The target is a DUF6148 family protein from Bacillales, or possibly one domain of it.

Target sequence: MSNIKNELVDAQEMLKLWRDAEKNLASGRVKSYAVGSRNLTYLDLKEITERITYWENKVKKLKILASGRQIRRAKRFIPRDL

Starting binder sequence: SSEEEEELLEQMQFAESLMEIVRRFIEEVAELLQQAQQQQQQQQQQQQQQQQQEELEALLRDLMKFYSSLMKPMRKMRSLL

Here is the predicted structure of the unmutated complex.
């Protein structure tokens, strides 16, 4: 239990850190600027997004493990049609 | 687990290679900024040179901020190994 909680905290921190890095790249100037013969369009936003996705999935898995398996069985089902 | 450790090493390698690219570009922008400042002192073509200098300064600040933001996940990944 404490190992899973520590892993969840670490995964949430990694997710935040990669999201912060993406935000700094996506603020515009870094991604799109060309200087002389060099071009920053090769900076790989797609791979940063893939790292974000990895940690998002890991956080989801760790939250399920930390909360127990029965919660995944749609415990919040709404019994009437809306 | 060894799969998670390999993924962390891959992410660290990606961050390191990206940081090296950004560092080299920071050096190039700093050189261009120094050249623009020297030309401004010797010539009175101020408007175009001043605008280029301002753009390079803003790019340098953004590059340094992005570089720093890559150091944080790098350090965290290292601590997880």
């Amino acid at each position: 239990m404490s190992n899973i909680k520590n892993e969840l905290v670490d995964a949430q921190e990694m997710l935040k850190l990669w999201r912060d890095a993406e935000k700094n790249l996506a603020s515009g100037r870094v991604k799109s600027y060309a200087v002389g013969s060099r071009n920053l369009t090769y900076l790989d936003l797609k791979e940063i997004t893939e790292r974000i996705t990895y940690w998002e999935n890991k956080v989801k898995k760790l939250k399920i493990l930390a909360s127990g398996r029965q919660i995944r069985r749609a415990k919040r089902f709404i019994p009437r049609d809306l | 687990s060894s799969e998670e450790e390999e993924e962390l090493l891959e992410q660290m390698q990606f961050a390191e290679s990206l940081m090296e690219i950004v560092r080299r570009f920071i050096e190039e922008v700093a050189e261009l900024l120094q050249q623009a400042q020297q030309q401004q002192q010797q010539q009175q073509q101020q408007q175009q040179q001043q605008q280029q200098q301002e753009e390079l300064e803003a790019l340098l600040r953004d590059l340094m901020k992005f570089y720093s933001s890559l150091m944080k996940p790098m350090r965290k990944m290292r601590s997880l190994l």

None of these binders has been made or tested, and all structures and binding effects are computed predictions.

The first variant carries Q43->G/E55->F, in the binder's loop and second helix. Neither original residue has assignable contacts, because the starting design cannot be placed reliably on the target. The complex bearing these mutations is predicted to be far tighter, and the variant becomes the incumbent. F55 rests against target R29, while G43 makes no lasting contact. An aromatic ring suits arginine's flat, charged end, and glycine may help the loop turn, but their contributions cannot be separated.

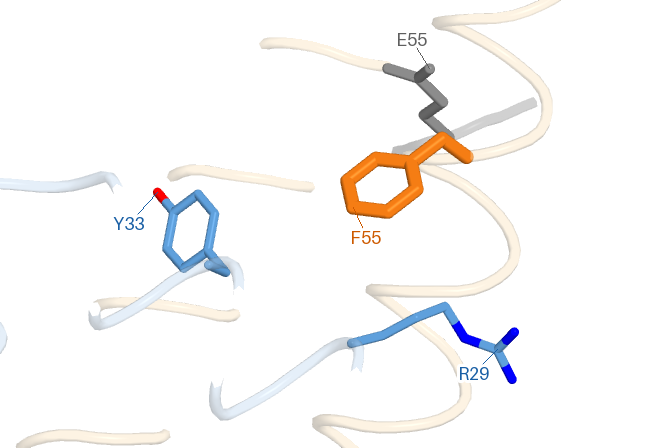
Binder E55->F near target R29 and Y33, with the old side chain in gray, the new one in orange and target residues in blue. Dashes in these pictures mark polar contacts in a single prediction; a bond that most other predictions lack is treated as absent in the text.

L70->V/K76->F alters the second helix, where L70 grazes target W18 and A21, and K76 lies along target D10, E13, M14 and L17, forming salt bridges with both acids. The pair is predicted to destabilize the complex severely and is discarded. No reliable pose remains. Phenylalanine cannot replace lysine's charge, a plausible cause, although valine's poorer fit to helices may also matter.

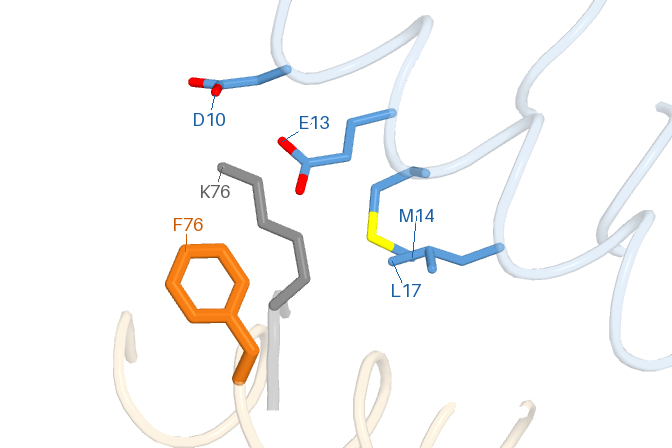
K76->F laid onto the earlier pose, beside target D10, E13, M14 and L17.

F25->W enlarges a first-helix residue that contacts target Y33, A34, N39 and L43. If the binder takes on this mutation, its engagement will likely be enhanced, so it is carried forward. W25 keeps target Y33 and A34 and exchanges the other partners for R38 and L40. The broader ring probably covers this partly nonpolar patch more fully.

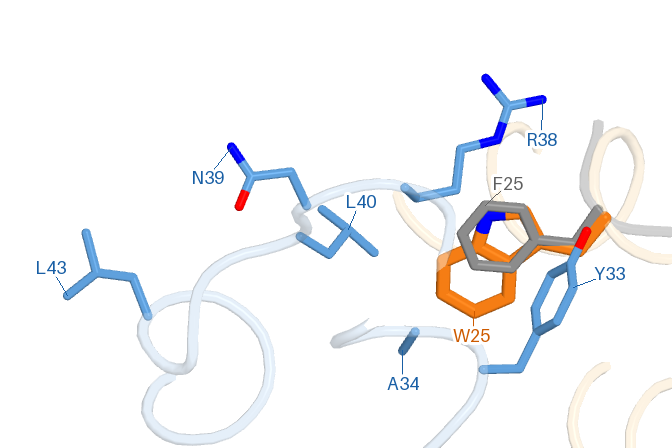
F25->W among target Y33, A34, R38, N39, L40 and L43.

E7->D/F14->L/L59->R/L70->I spans both helices. Binder E7 touches target Y54; F14 sits among target W18, E47, I48 and R51; L59 meets target R29 and Y33; and L70 brushes target W18 and A21. The combination is computed to be highly unfavorable for binding, and the incumbent stays. The binder docks differently, with D7 paired to target K58, L14 against target R51 and Y54, and I70 on target L17. R59 contacts target G28 and hydrogen-bonds to the backbone of target N24. Shrinking F14, or bringing a positive charge near target R29, could have unsettled the original arrangement.

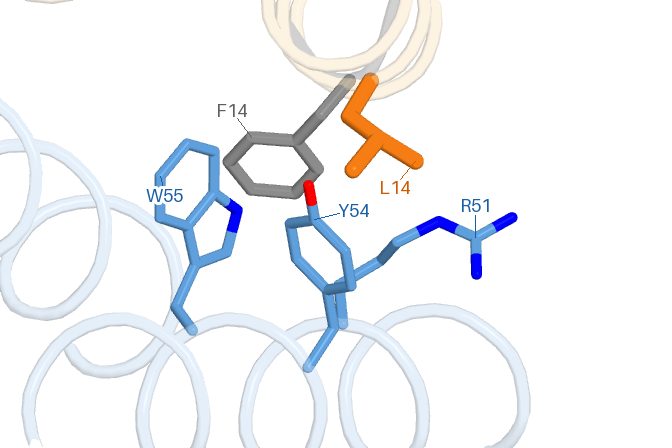
F14->L near target R51, Y54 and W55, with the old binder laid onto the new pose.

In S17->R/K65->Q/P73->L/L81->Q, binder S17 and L81 have no persistent partners, K65 leans on target N24, and P73 contacts target L17 and W18. According to the prediction, the mutations make the binder better at holding the target, and all four enter the incumbent. R17 forms a salt bridge with target E47, Q65 hydrogen-bonds to target N24, L73 additionally reaches target M14, and Q81 stays free. Neighboring contacts adjust, with binder Q11 now packing against target W18 and W55. Replacing a helix-disrupting proline with leucine plausibly improves both backbone and packing, though no single mutation can claim the gain.

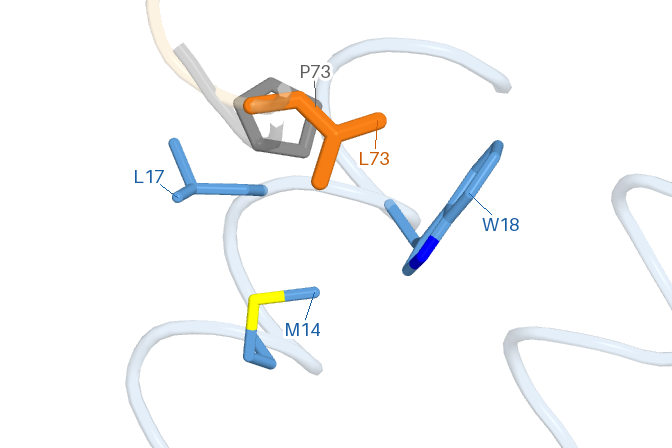
P73->L beside target M14, L17 and W18.

W25->F reverts a residue that now contacts target Y33, A34, N39 and L40 and hydrogen-bonds to target S37. The resulting complex is likely about as tight as the incumbent's, and tryptophan stays. F25 retains only target Y33 and A34, and binder R17 loses its salt bridge. The contacts do not explain this tolerance; tryptophan's earlier advantage may depend on the surrounding sequence.

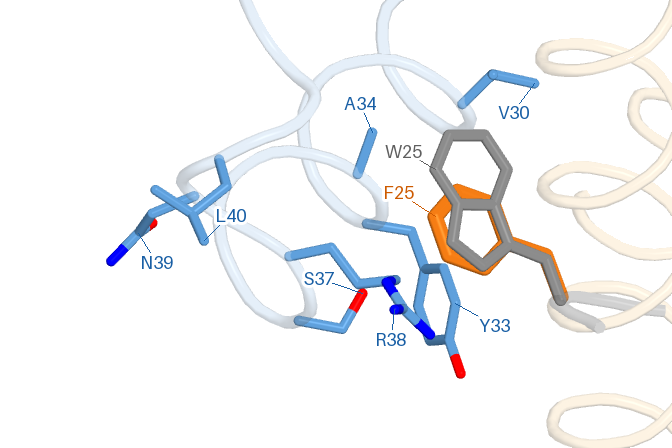
W25->F near target Y33, A34, S37, N39 and L40.

F55->L/F66->Y changes two second-helix rings, F55 on target R29 and F66 on target A21, N24 and L25. The modelled stability is essentially unchanged, and neither is adopted. L55 has no stable partner, while Y66 touches target N24 and hydrogen-bonds to target S27. The pose shifts, drawing binder W25 off target Y33 and A34 but bringing binder L18 and V22 onto target W18 and L25, respectively. Gains and losses may roughly cancel.

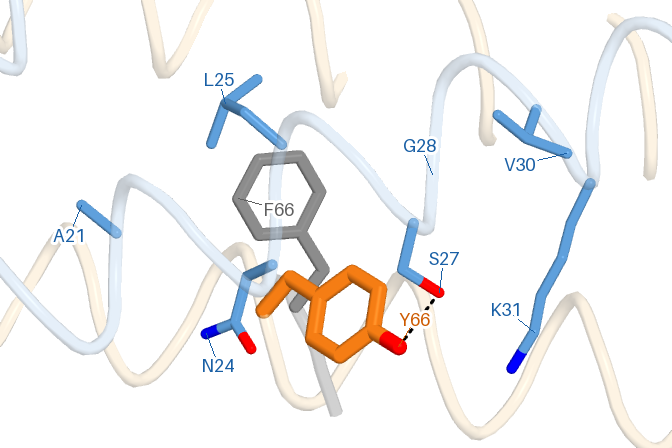
F66->Y near target A21, N24, L25 and S27.

The next variant is F14->R/W25->Y/K72->F/L73->Y. Binder F14 lies among target W18, D44, E47 and I48, W25 covers the patch around target Y33, K72 skims target L17, and L73 contacts target M14, L17 and W18. With these mutations, engagement will likely be severely impaired, and they are dropped. The binder can no longer be placed with confidence. Charge at position 14 and a bulky, polar-tipped ring at 73 may both disrupt packing around target W18.

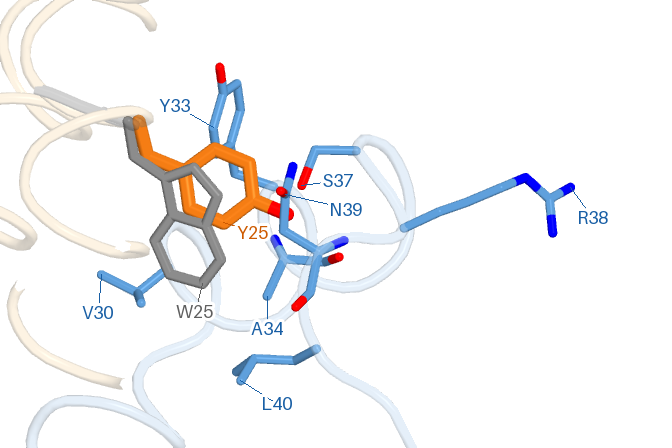
W25->Y laid onto the earlier pose, near target Y33, A34, S37, N39 and L40.

Q65->D replaces the binder's glutamine that hydrogen-bonds to target N24. It is predicted to be neutral for binding and is not retained. The shorter aspartate only brushes target N24, while binder W25 gains target L25, suggesting that this hydrogen bond is dispensable.

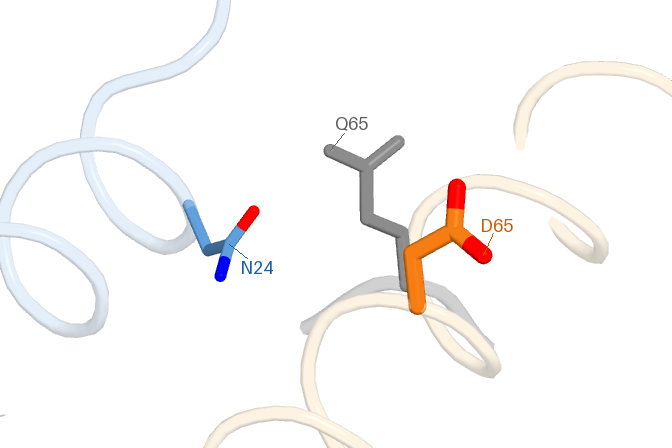
Q65->D beside target N24.

In E7->I/F66->Y/L70->E/M77->L, binder E7 pairs with target R51 and touches Y54, F66 covers target A21, N24 and L25, L70 grazes target A21, and M77 meets target M14. The prediction makes this binder much worse at holding the target, so the incumbent stands. No dependable pose emerges. Since Y66 is tolerated in an earlier variant, the lost salt bridge at position 7 and the new charge beside nonpolar surface at 70 are likelier causes.

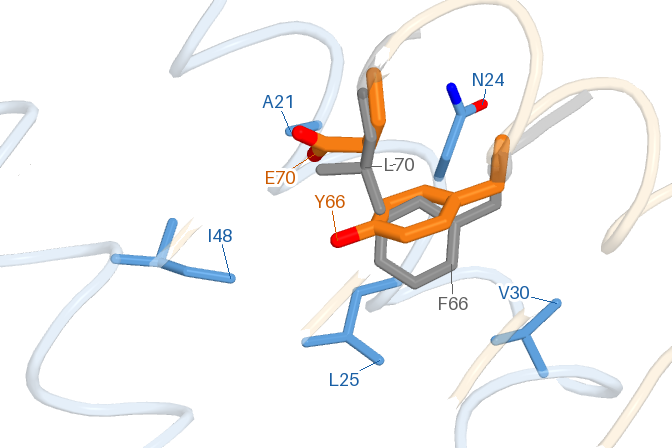
F66->Y/L70->E laid onto the earlier pose, near target A21, N24 and L25.

F14->Y/E28->K/L63->V/L80->E involves F14 in its site by target W18 and I48, E28 hydrogen-bonded to target Y33, L63 on target V30, and L80 on target D10 and M14. The complex is likely far looser than the incumbent's, and the variant is set aside. Its placement is uncertain. E80 may repel target D10, and K28 cannot accept a hydrogen bond as glutamate does, but the mutations at 14 and 63 could also contribute.

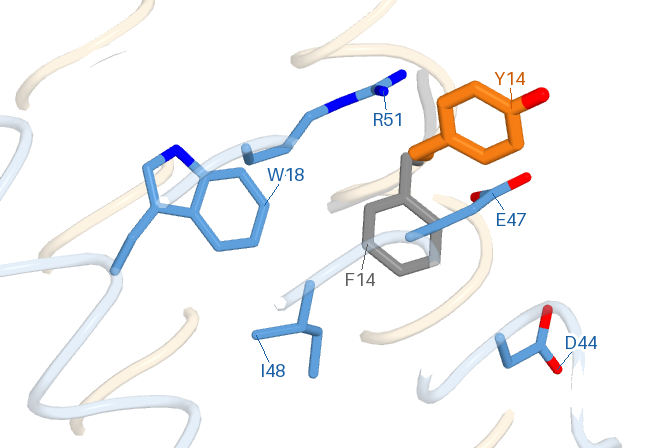
F14->Y laid onto the earlier pose, among target W18, D44, E47, I48 and R51.

F55->L, now alone, removes the binder's ring from target R29. It is expected to leave stability about the same, and F55 is kept. The pose shifts so that binder Q52, L55 and L56 meet target V35, while W25 again leaves target Y33 and A34. Alternative packing apparently compensates, so an aromatic at 55 seems optional.

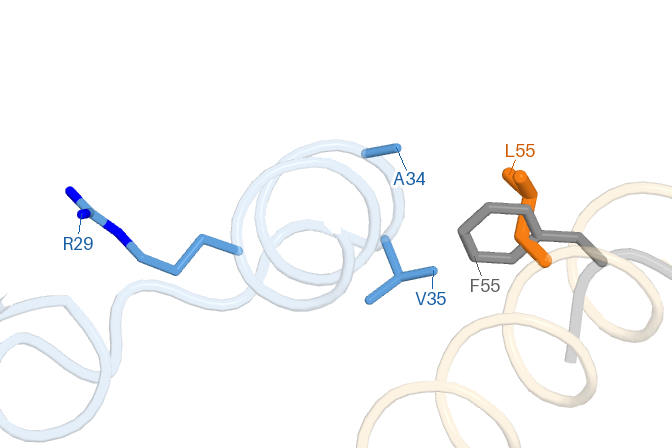
F55->L near target R29, A34 and V35.

F14->K/W25->K replaces the first-helix rings that contact target W18 and I48, and target Y33 and L40, respectively. Engagement will likely be impaired, and the incumbent remains. K14 forms a salt bridge with target E47 but loses its other partners, and K25 keeps only target Y33 and the hydrogen bond to S37. These polar contacts probably cannot repay the lost nonpolar packing.

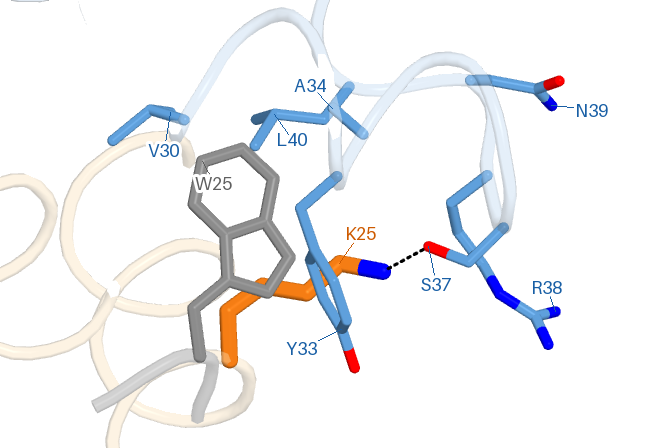
W25->K near target Y33, A34, S37, N39 and L40.

In E10->L/Q11->L/D62->P/L70->V, binder E10 and L70 lightly touch target R51 and A21, respectively. Q11 hydrogen-bonds to target W18 and W55 and lies against R51, and D62 pairs with target R29. The set is predicted to be strongly unfavorable for binding and is rejected. No credible pose survives. Leucine cannot make Q11's hydrogen bonds, and proline removes a salt bridge while probably distorting the second helix.

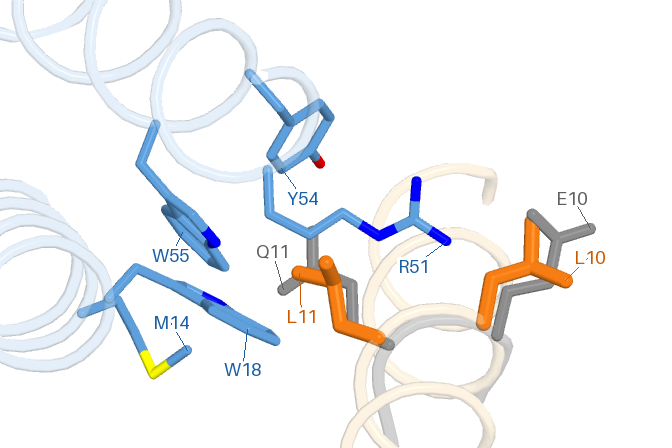
E10->L/Q11->L laid onto the earlier pose, near target W18, R51 and W55.

E7->D/R17->K preserves the charges of binder residues paired with target R51 and E47, respectively. According to the prediction, the binder holds the target no better or worse, so the incumbent is unchanged. D7 keeps target Y54 but loses the salt bridge, and K17 switches to target D44. Neither original pairing appears essential.

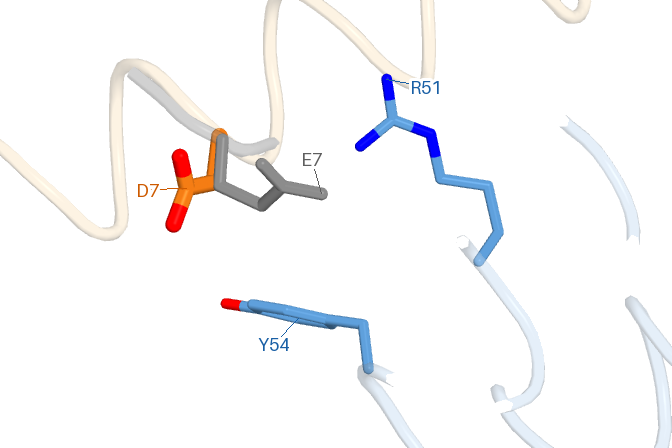
E7->D beside target R51 and Y54.

E10->N/Q11->E/I21->T/L80->F alters E10, which skims target R51; Q11, bonded to target W18 and W55; I21, which grazes target N39, L40 and D44; and L80, on target D10 and M14. The complex is likely about as tight as the incumbent's, and the mutations are not adopted. E11 preserves both hydrogen bonds and adds a salt bridge to target R51. N10 is free, T21 meets target N39, and F80 keeps leucine's partners. Binder R17 loses its salt bridge, perhaps offsetting the new one.

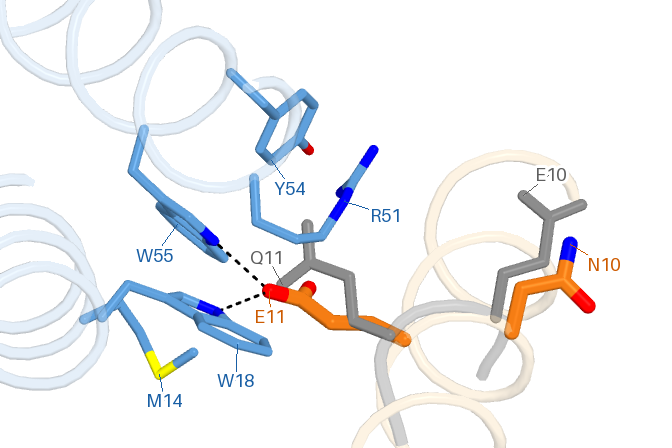
E10->N/Q11->E near target W18, R51 and W55.

The best design therefore carries S17->R/F25->W/Q43->G/E55->F/K65->Q/P73->L/L81->Q. It has a confidently modelled interface and is predicted to bind far better than the starting design.

Final binder sequence: SSEEEEELLEQMQFAERLMEIVRRWIEEVAELLQQAQQQQQQGQQQQQQQQQQEFLEALLRDLMQFYSSLMKLMRKMRSLQ

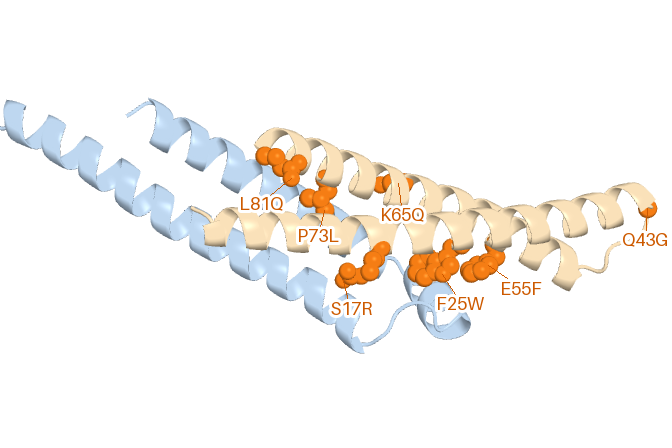
The final complex, with the target in pale blue, the binder in pale orange and side chains that differ from the start as orange spheres.

The predictions favor a binder whose two helices both supply nonpolar packing. On the first, they favor phenylalanine at 14 against target W18 and I48, tryptophan or phenylalanine at 25 by target Y33, and glutamine or glutamate at 11 to bond with target W18 and W55. On the second, they favor leucines at 59 and 63 by target V30, an aromatic at 66 by target N24, and nonpolar residues at 73, 77 and 80 around target M14. Complementary charges border this surface, with binder K76 facing target D10 and E13, and binder D62 facing target R29. Positions 55 and 65 tolerate some change, as do 7 and 17 when their charges are kept.

The predictions argue against proline within the second helix, charges at nonpolar packing sites, and loss of the charge at 76. Every variant altering binder F14 or L70 also fares worse in the models, although these warnings all rest on mutations made in combination.